# Mutating a Two-Helix Minibinder Against Ribosomal Protein bS20

The target is small ribosomal subunit protein bS20 from a Clostridium species, a protein that binds ribosomal RNA. Its chain is rich in K and R.

Target sequence: MPNIKSAKKRVRGNAKKEVVNNTITSSMRTAIKNFEKSVKAADKDAANNNLNIAIQRIDKARSAGLVHLNKAARLKSRLTKMKNEME

The binder is an 80-residue minibinder that meets the target with two helices.

Starting design: HEEAEELDREFDRTLRELVRTNRELRRLVRQLRSGDLSPDERREIRARISRAKQRINSLVSRMFKILDKMIDADDDDDQQ

Predicted complex (target, then binder):
């Protein structure tokens, strides 16, 4: 009966996956917050660096299935618009 | 859903206000630098600059609050 072993593995995998997903989401929010701080400080170099980091974290969340493709695209577009407004 | 659409519209409206306020700030700074202005006129322009900077900060904060709401919102809203 392989189903019992498979069900036990899936339960343990779901708990670990939830921790990883929370880390991915938290990392994304932190990157966006760091970008916000850069925009408020009018620090264009930090804002550009933090924008790139935020884009990477949004794409990671999308790849993990935490953010749908359209939502990821909208988030990245909005962050980019805010960066461009600094120029 | 319409909540996601409302967040999109709110962001776009706030961004347009930011663009407009940035233009005003740049105009005021140029006016301060280039003009033969009376002390009263300089004081008034500086006050407008201070208010514009404060408004820009508030608009940026609001836009990032909207982004936070988008992250929290249900992902299957507004799928086309």
């Amino acid at each position: 009966m392989p189903n019992i072993k498979s069900a036990k593995k899936r339960v343990r995998g779901n708990a670990k996956k939830e921790v990883v997903n929370n880390t991915i989401t938290s990392s994304m929010r932190t990157a966006i917050k760091n970008f916000e701080k850069s925009v408020k400080a009018a620090d264009k170099d930090a804002a550009n660096n933090n924008l790139n980091i935020a884009i990477q974290r949004i794409d990671k969340a999308r790849s993990a299935g935490l953010v749908h493709l359209n939502k990821a695209a909208r988030l990245k577009s909005r962050l980019t618009k805010m960066k461009n407004e600094m120029e | 859903h319409e909540e996601a659409e409302e967040l999109d519209r709110e962001f776009d409206r706030t961004l347009r206000e930011l663009v407009r306020t940035n233009r005003e700030l740049r105009r005021l700074v140029r006016q301060l630098r280039s003009g033969d202005l009376s002390p009263d006129e300089r004081r008034e322009i500086r006050a407008r600059i201070s208010r514009a900077k404060q408004r820009i900060n508030s608009l940026v904060s609001r836009m990032f609050k909207i982004l936070d709401k988008m992250i929290d919102a249900d992902d299957d809203d507004d799928q086309q």

All structures and binding effects here are computed by a prediction model; none is measured in a laboratory.

In the starting pose, helix 1 of the binder runs along target residues R78, M82 and E85. D8 forms a salt bridge with R78, F11 packs on R78 and M82, and L18 and V19 rest on E85. Helix 2 supplies F64, which packs on target I32, F35, E36, L79 and M82. Nearby, V60 and S61 meet V39 and K40, while D72 and D75 pair with R29 and K71. Each step below mutates the parent sequence, meaning the best design so far.

## Step 1: F to L at position 11, D to N at position 72

On helix 1, F11 packs on target R78 and M82. On helix 2, D72 forms a salt bridge with target R29.

Variant F11L with D72N, scored against the target: a large loss in predicted affinity. The parent sequence stays. L11 still packs on R78 but leaves M82, and N72 keeps only a hydrogen bond to R29. Binder L67 also loses R78 and L79. N has no charge to offer R29, which may contribute, though the two mutations can't be separated.

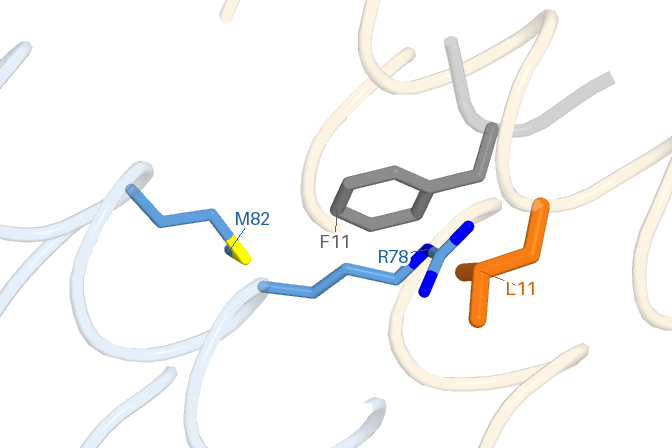
Close-up of F to L at position 11, with the old side chain gray, the new one orange, and target R78 and M82 blue. Only one of the repeated predictions is pictured each time, with dashes for its possible hydrogen bonds; the text follows the consensus of the predictions, so the two can differ.

## Step 2: D to N at 8, F to P at 11, N to R at 57, D to K at 75

D8 holds target R78 by charge, and F11 packs on R78 and M82. On helix 2, N57 sits at the edge of K40, while D75 touches H68 and forms a salt bridge with K71.

Predicted engagement of the target by this variant wanes severely, so the parent sequence is kept. N8 hydrogen-bonds to R74 and R78 without a salt bridge, P11 reaches only R78, and R57 still just grazes K40. K75 now sits near target R29, a positive charge facing another. That repulsion is a plausible part of the loss.

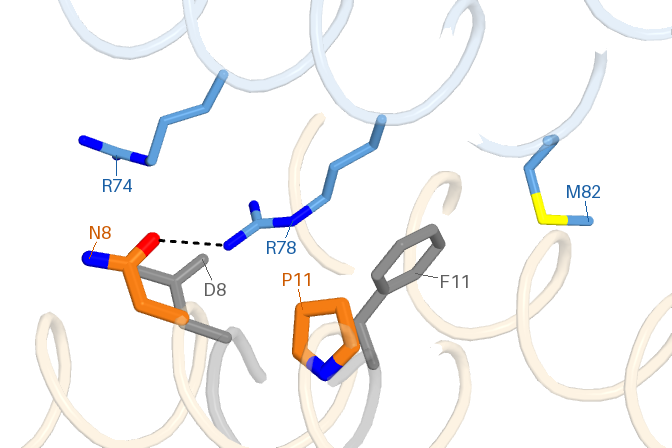
Close-up of D to N at position 8 and F to P at position 11, with target R74, R78 and M82.

## Step 3: F to D at positions 11 and 64

Both mutations replace an aromatic ring with a small, charged side chain. F11 packs on target R78 and M82; F64, on helix 2, packs on I32, F35, E36, L79 and M82.

The way I see it, this pair is a heavy predicted loss for binding, and the parent sequence stands. The model can't place the variant on the target with any confidence, so there are no new contacts to read. A likely reason is that D cannot replace the greasy packing of F, but the pair doesn't show which position matters more.

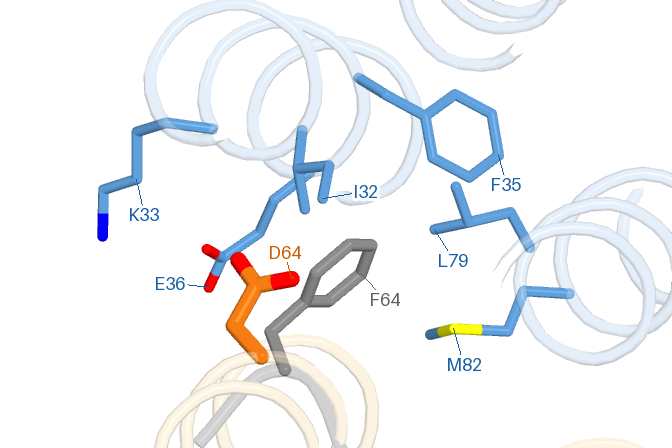
Close-up of F to D at position 64, laid onto the earlier design's pose, with target I32, K33, F35, E36, L79 and M82.

## Step 4: F to T at 11, L to M at 15, L to F at 18, M to N at 70

F11 packs on target R78 and M82, L15 only brushes K81, and L18 packs on E85. On helix 2, M70 packs on L75 and R78, and its backbone hydrogen-bonds to K71.

The likely effect of this set is that predicted binding gets neither clearly stronger nor weaker. The parent sequence is unchanged. T11 keeps R78 alone and N70 has little contact left, but M15 packs on R78, K81 and M82, and F18 on V39, M82 and E85. Binder R26 also gains a salt bridge with E85. The new packing may offset what is lost.

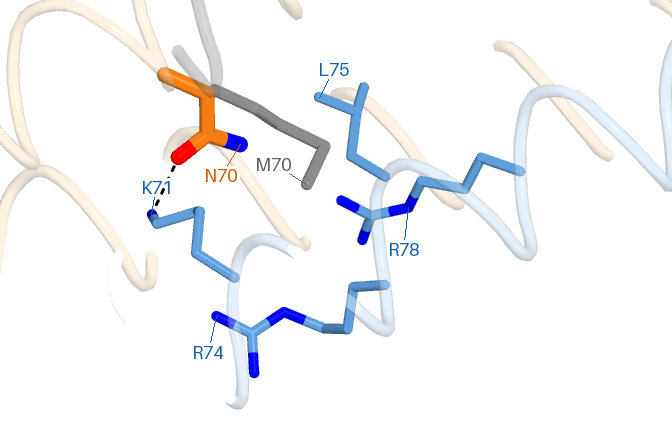
Close-up of M to N at position 70, with target K71, R74, L75 and R78.

## Step 5: L to Y at 15, Q to H at 79

L15 on helix 1 has only a glancing contact with target K81. Q79, near the binder's C-terminal end, packs on H68.

The binding call for this pair against the target is a predicted gain, and the variant becomes the new parent sequence. Y15 packs on both K81 and E85. H79 has no steady contact, and M70 loses L75. The larger aromatic side chain at 15 is the likelier source of the gain, although the pair is never split.

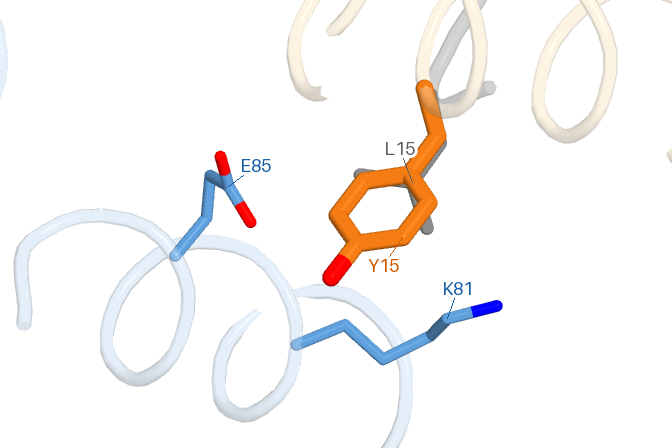
Close-up of L to Y at position 15, with target K81 and E85.

## Step 6: Y to Q at 15, N to Q at 22, N to G at 57, D to N at 72

Y15 packs on target K81 and E85, and N22, further along helix 1, hydrogen-bonds to E85. N57 sits lightly by K40, and D72 holds R29 through a salt bridge.

Given these four mutations, the model would expect binding that is greatly diminished, and the parent sequence remains. Q15 hydrogen-bonds to E85 but no longer packs on K81; Q22 finds no steady partner, and G57 still grazes K40. N72 keeps a hydrogen bond to R29 without the charge pairing. L18 and V19 also leave E85. Losing the ring at 15 probably hurts, but the cause is shared.

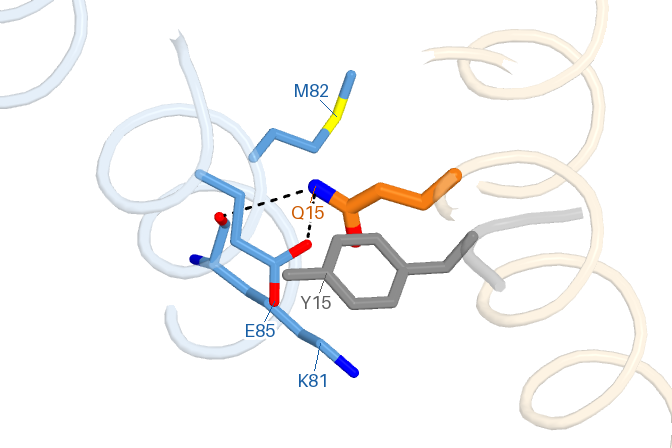
Close-up of Y to Q at position 15, with target K81, M82 and E85.

## Step 7: F to W at 11, M to Q at 70

F11 packs on target R78 and M82. M70 packs on R78, with its backbone hydrogen-bonded to K71.

Variant F11W with M70Q, scored against the target: about the same predicted affinity. The parent sequence stays. W11 adds K81 to its contacts. Q70 keeps the backbone bond and trades packing on R78 for a hydrogen bond, while Y15 gives up E85. These gains and losses may simply balance.

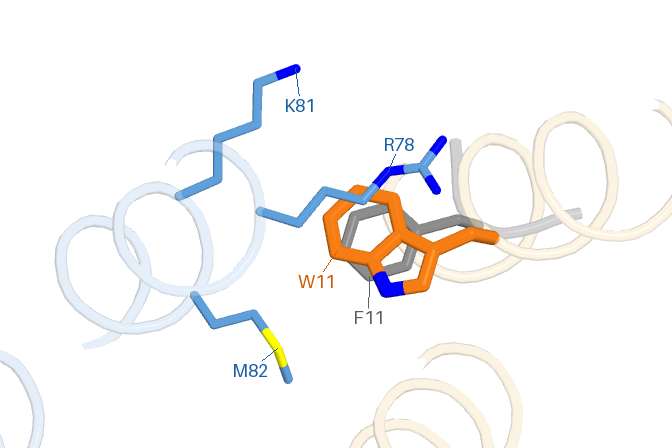
Close-up of F to W at position 11, with target R78, K81 and M82.

## Step 8: L to K at 67, D to E at 72

L67 on helix 2 packs on target R78 and L79. D72 pairs with R29, and E would keep its negative charge on a longer side chain.

Predicted engagement of the target by this variant drops sharply, and the parent sequence holds. No trustworthy pose emerges. K67 would bring a positive charge to a spot beside R78, a likely problem, though the part played by E72 remains unknown.

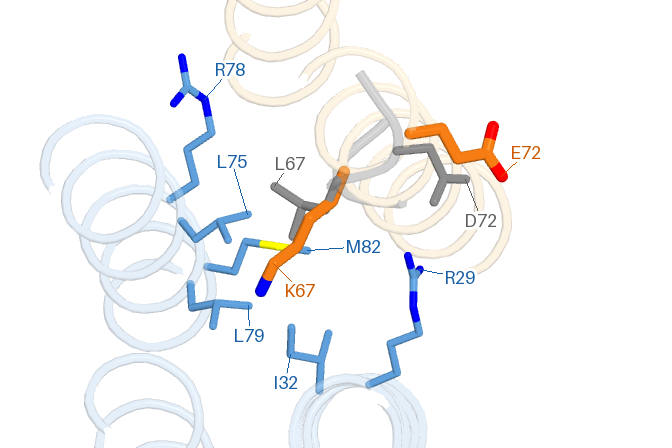
Close-up of L to K at position 67 and D to E at position 72, laid onto the earlier design's pose, with target R29, I32, L75, R78, L79 and M82.

## Step 9: F to D at positions 11 and 64, with Y15 in place

This is the pair from step 3, now in a parent sequence carrying Y15 and H79. F11 still packs on target R78 and M82, and F64 on I32, F35, E36, L79 and M82.

The way I see it, the pair is again a large predicted loss for binding, so the parent sequence is retained. The model once more finds no reliable placement. Y15 evidently doesn't compensate for two aromatic side chains turned acidic.

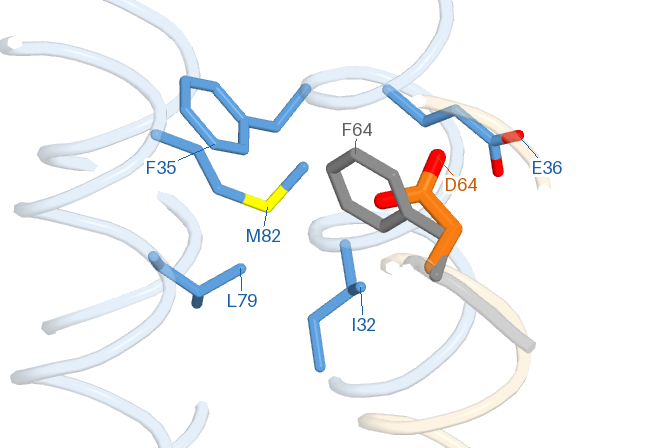
Close-up of F to D at position 64, laid onto the earlier design's pose, with target I32, F35, E36, L79 and M82.

## Step 10: S to Q at 61, D to Y at 68

S61 hydrogen-bonds to target K40. D68, two turns along helix 2, lies at the edge of R29.

The likely effect is that predicted binding stays about level, and the parent sequence is not replaced. Y68 packs on I32, K33 and E36 and hydrogen-bonds to E36. Q61, however, barely meets K40, V60 loses V39 and K40, and F64 swaps L79 for V39. The new aromatic contacts may be offset by these losses.

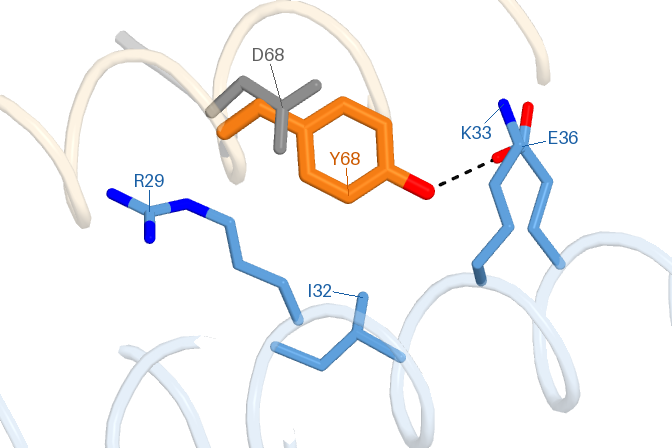
Close-up of D to Y at position 68, with target R29, I32, K33 and E36.

## Step 11: L to N at 18, F to G at 64

L18 packs on target E85, and F64 packs on I32, F35, E36, L79 and M82.

The binding call for this pair is a predicted loss, and the parent sequence stays. The binder settles in a different pose, where N18 hydrogen-bonds to target N52 and G64 only skims T80. G has no side chain with which to replace the packing of F, a probable factor.

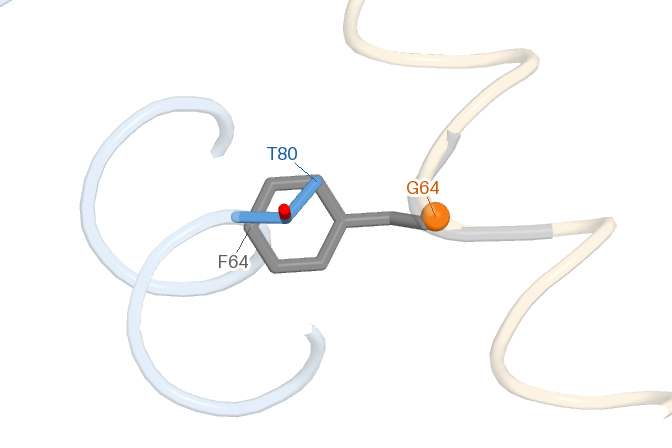
Close-up of F to G at position 64, with the old binder laid onto the new pose and target T80 drawn.

## Step 12: Y to L at 15, I to T at 71

Y15 packs on target K81 and E85. I71 on helix 2 packs on M28, R29 and L75, and its backbone hydrogen-bonds to K71.

Given this pair, the model would expect much weaker binding, and the parent sequence carries on. L15 keeps K81 but not E85. T71 keeps only M28, losing the backbone bond as well. T is smaller and more polar than I, which probably suits this greasy contact less; the change at 15 may share the blame.

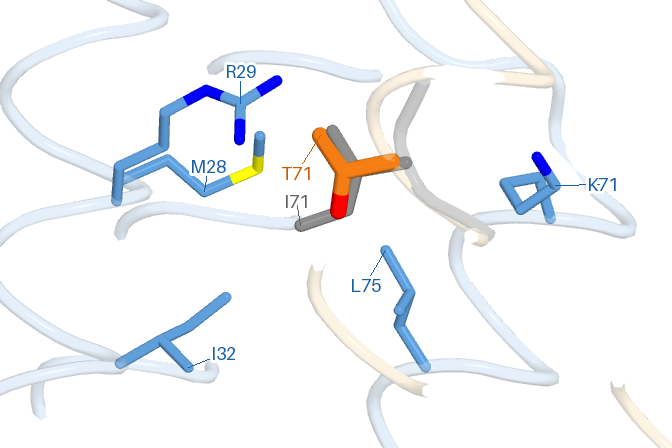
Close-up of I to T at position 71, with target M28, R29, I32, K71 and L75.

## Step 13: L to H at 18, V to T at 60

L18 packs on target E85, and V60 on helix 2 packs on V39 and K40.

Variant L18H with V60T, scored against the target: a large loss in predicted affinity. The parent sequence is kept. The variant has no dependable pose. Both mutations add polarity where a greasy side chain sat, a possible reason that the missing contacts can't confirm.

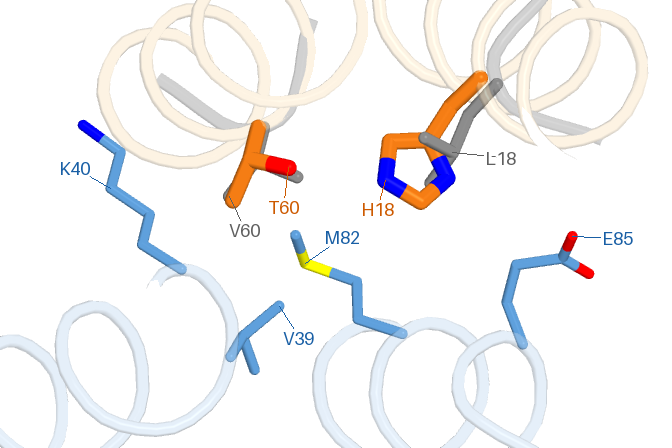
Close-up of V to T at position 60 and L to H at position 18, laid onto the earlier design's pose, with target V39, K40, M82 and E85.

## Step 14: S to G at 61, A to L at 73

S61 hydrogen-bonds to target K40, while A73, near the end of helix 2, makes slight contact with K71.

Predicted engagement of the target persists almost unchanged, and so does the parent sequence. G61 lies lightly against E36 and K40, L73 gains nothing over A73, and N57 now packs on K40. The hydrogen bond from S61 seems to be worth little.

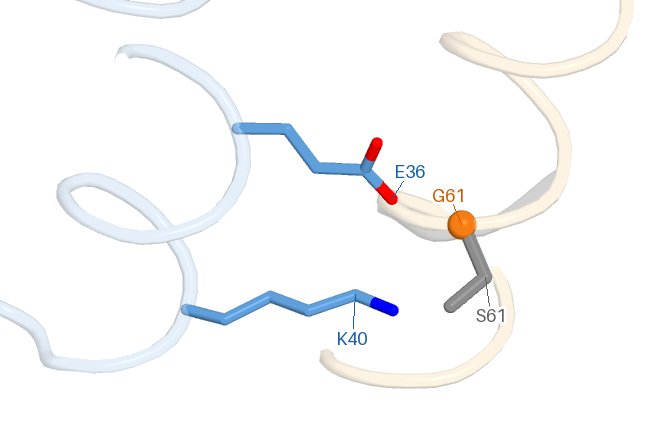
Close-up of S to G at position 61, with target E36 and K40.

## Step 15: L to Y at 18, V to R at 19, K to R at 53, D to F at 68

L18 and V19 both pack on target E85. K53 has no steady contact, and D68 only nears R29.

The way I see it, this set is a predicted gain for binding, and it becomes the new parent sequence. Y18 packs on M82 and E85, and its side chain hydrogen-bonds to the backbone of M82. R19 packs on E85, F68 packs on R29, I32 and K33, and R53 still touches nothing steadily. R26 gains a salt bridge with E85, while F11 loses M82. Added aromatic packing at 18 and 68 is a likely contributor, though no single mutation is isolated.

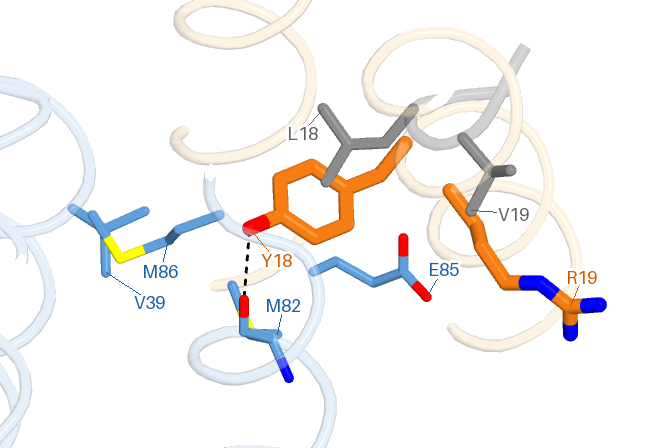
Close-up of L to Y at position 18 and V to R at position 19, with target V39, M82, E85 and M86.

## Step 16: Y to Q at 18, R to K at 26, D to S at 72, D to R at 78

Y18 packs on target M82 and E85 and hydrogen-bonds to the backbone of M82. R26 forms a salt bridge with E85 and packs on E87. D72 pairs with R29, and D78 touches nothing steadily.

The likely effect is that predicted binding gets weaker, so the parent sequence remains. Q18 keeps only E85, K26 hardly meets E87, and S72 is left with a hydrogen bond to R29. The new side chain at 78 finds no partner. F11 regains M82 and N22 regains E85, yet the lost charge pairs probably cost more.

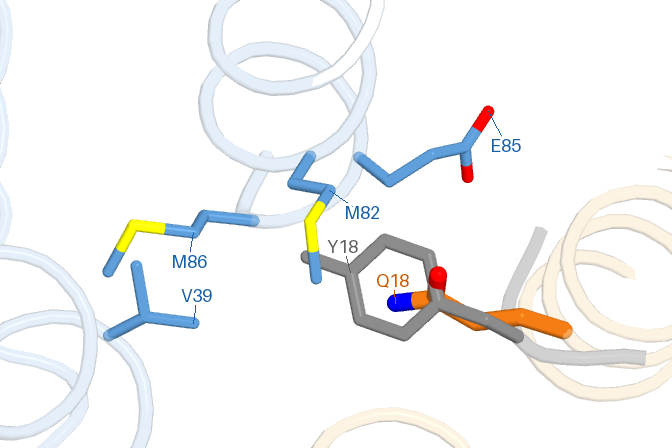
Close-up of Y to Q at position 18, with target V39, M82, E85 and M86.

## Step 17: D to L at 8, M to I at 70

D8 now forms salt bridges with both target R74 and R78. M70 packs on R78, and its backbone hydrogen-bonds to K71.

The binding call for this pair is a predicted loss, and the parent sequence stays. L8 packs on both R residues but has no charge to pair with them, a likely cost. I70 keeps the backbone bond and packs on K71 instead of R78.

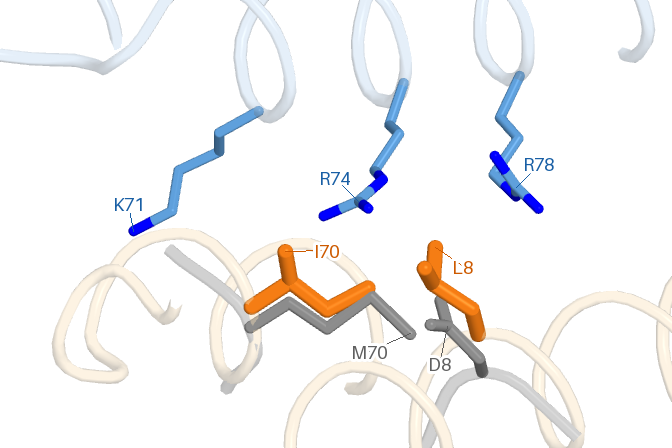
Close-up of D to L at position 8 and M to I at position 70, with target K71, R74 and R78.

## The best design

The overall best is the variant from step 15. It differs from the start by L15Y, L18Y, V19R, K53R, D68F and Q79H, and its predicted binding is far stronger than the starting design's.

Final design: HEEAEELDREFDRTYREYRRTNRELRRLVRQLRSGDLSPDERREIRARISRARQRINSLVSRMFKILFKMIDADDDDDHQ

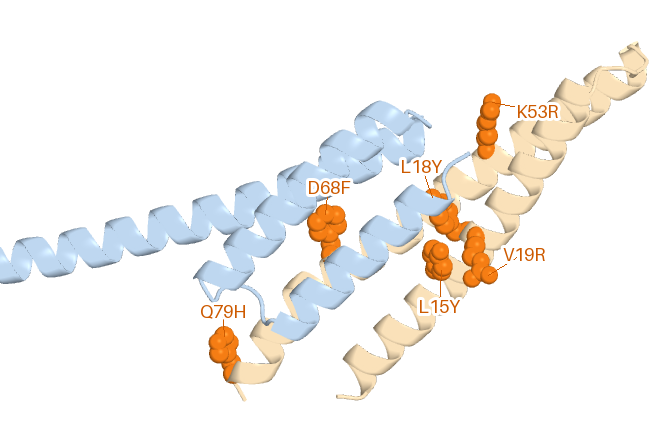
The whole final complex, with the target pale blue, the binder pale orange, and the side chains that differ from the start shown as orange spheres.

## What this target wants from a binder

The predictions favor aromatic side chains along the middle of the interface. F64 is the anchor on helix 2: every variant with D or G there loses, though always alongside another mutation. Y at 15 and 18 and F at 68 arrive with gains, whereas Q at 15 or 18 appears only in losing sets. Position 11 accepts W and, in one mixed set, T; L, P and D there accompany losses.

Around this core, the predictions favor acids facing the target's positive residues: D8 toward R74 and R78, and D72 toward R29. Every set that changes either one loses, even with E at 72, but neither is tested alone. R26 suits E85, the acidic spot near the other end.

Greasy side chains at 60, 67 and 71 look worth keeping, again from combined evidence. Positions 61 and 73 seem tolerant, and 70 accepts N or Q in sets that hold level.

What to avoid, on these predictions, is charge or polarity in place of the packing at 64, and new positive charge near R29 or R78.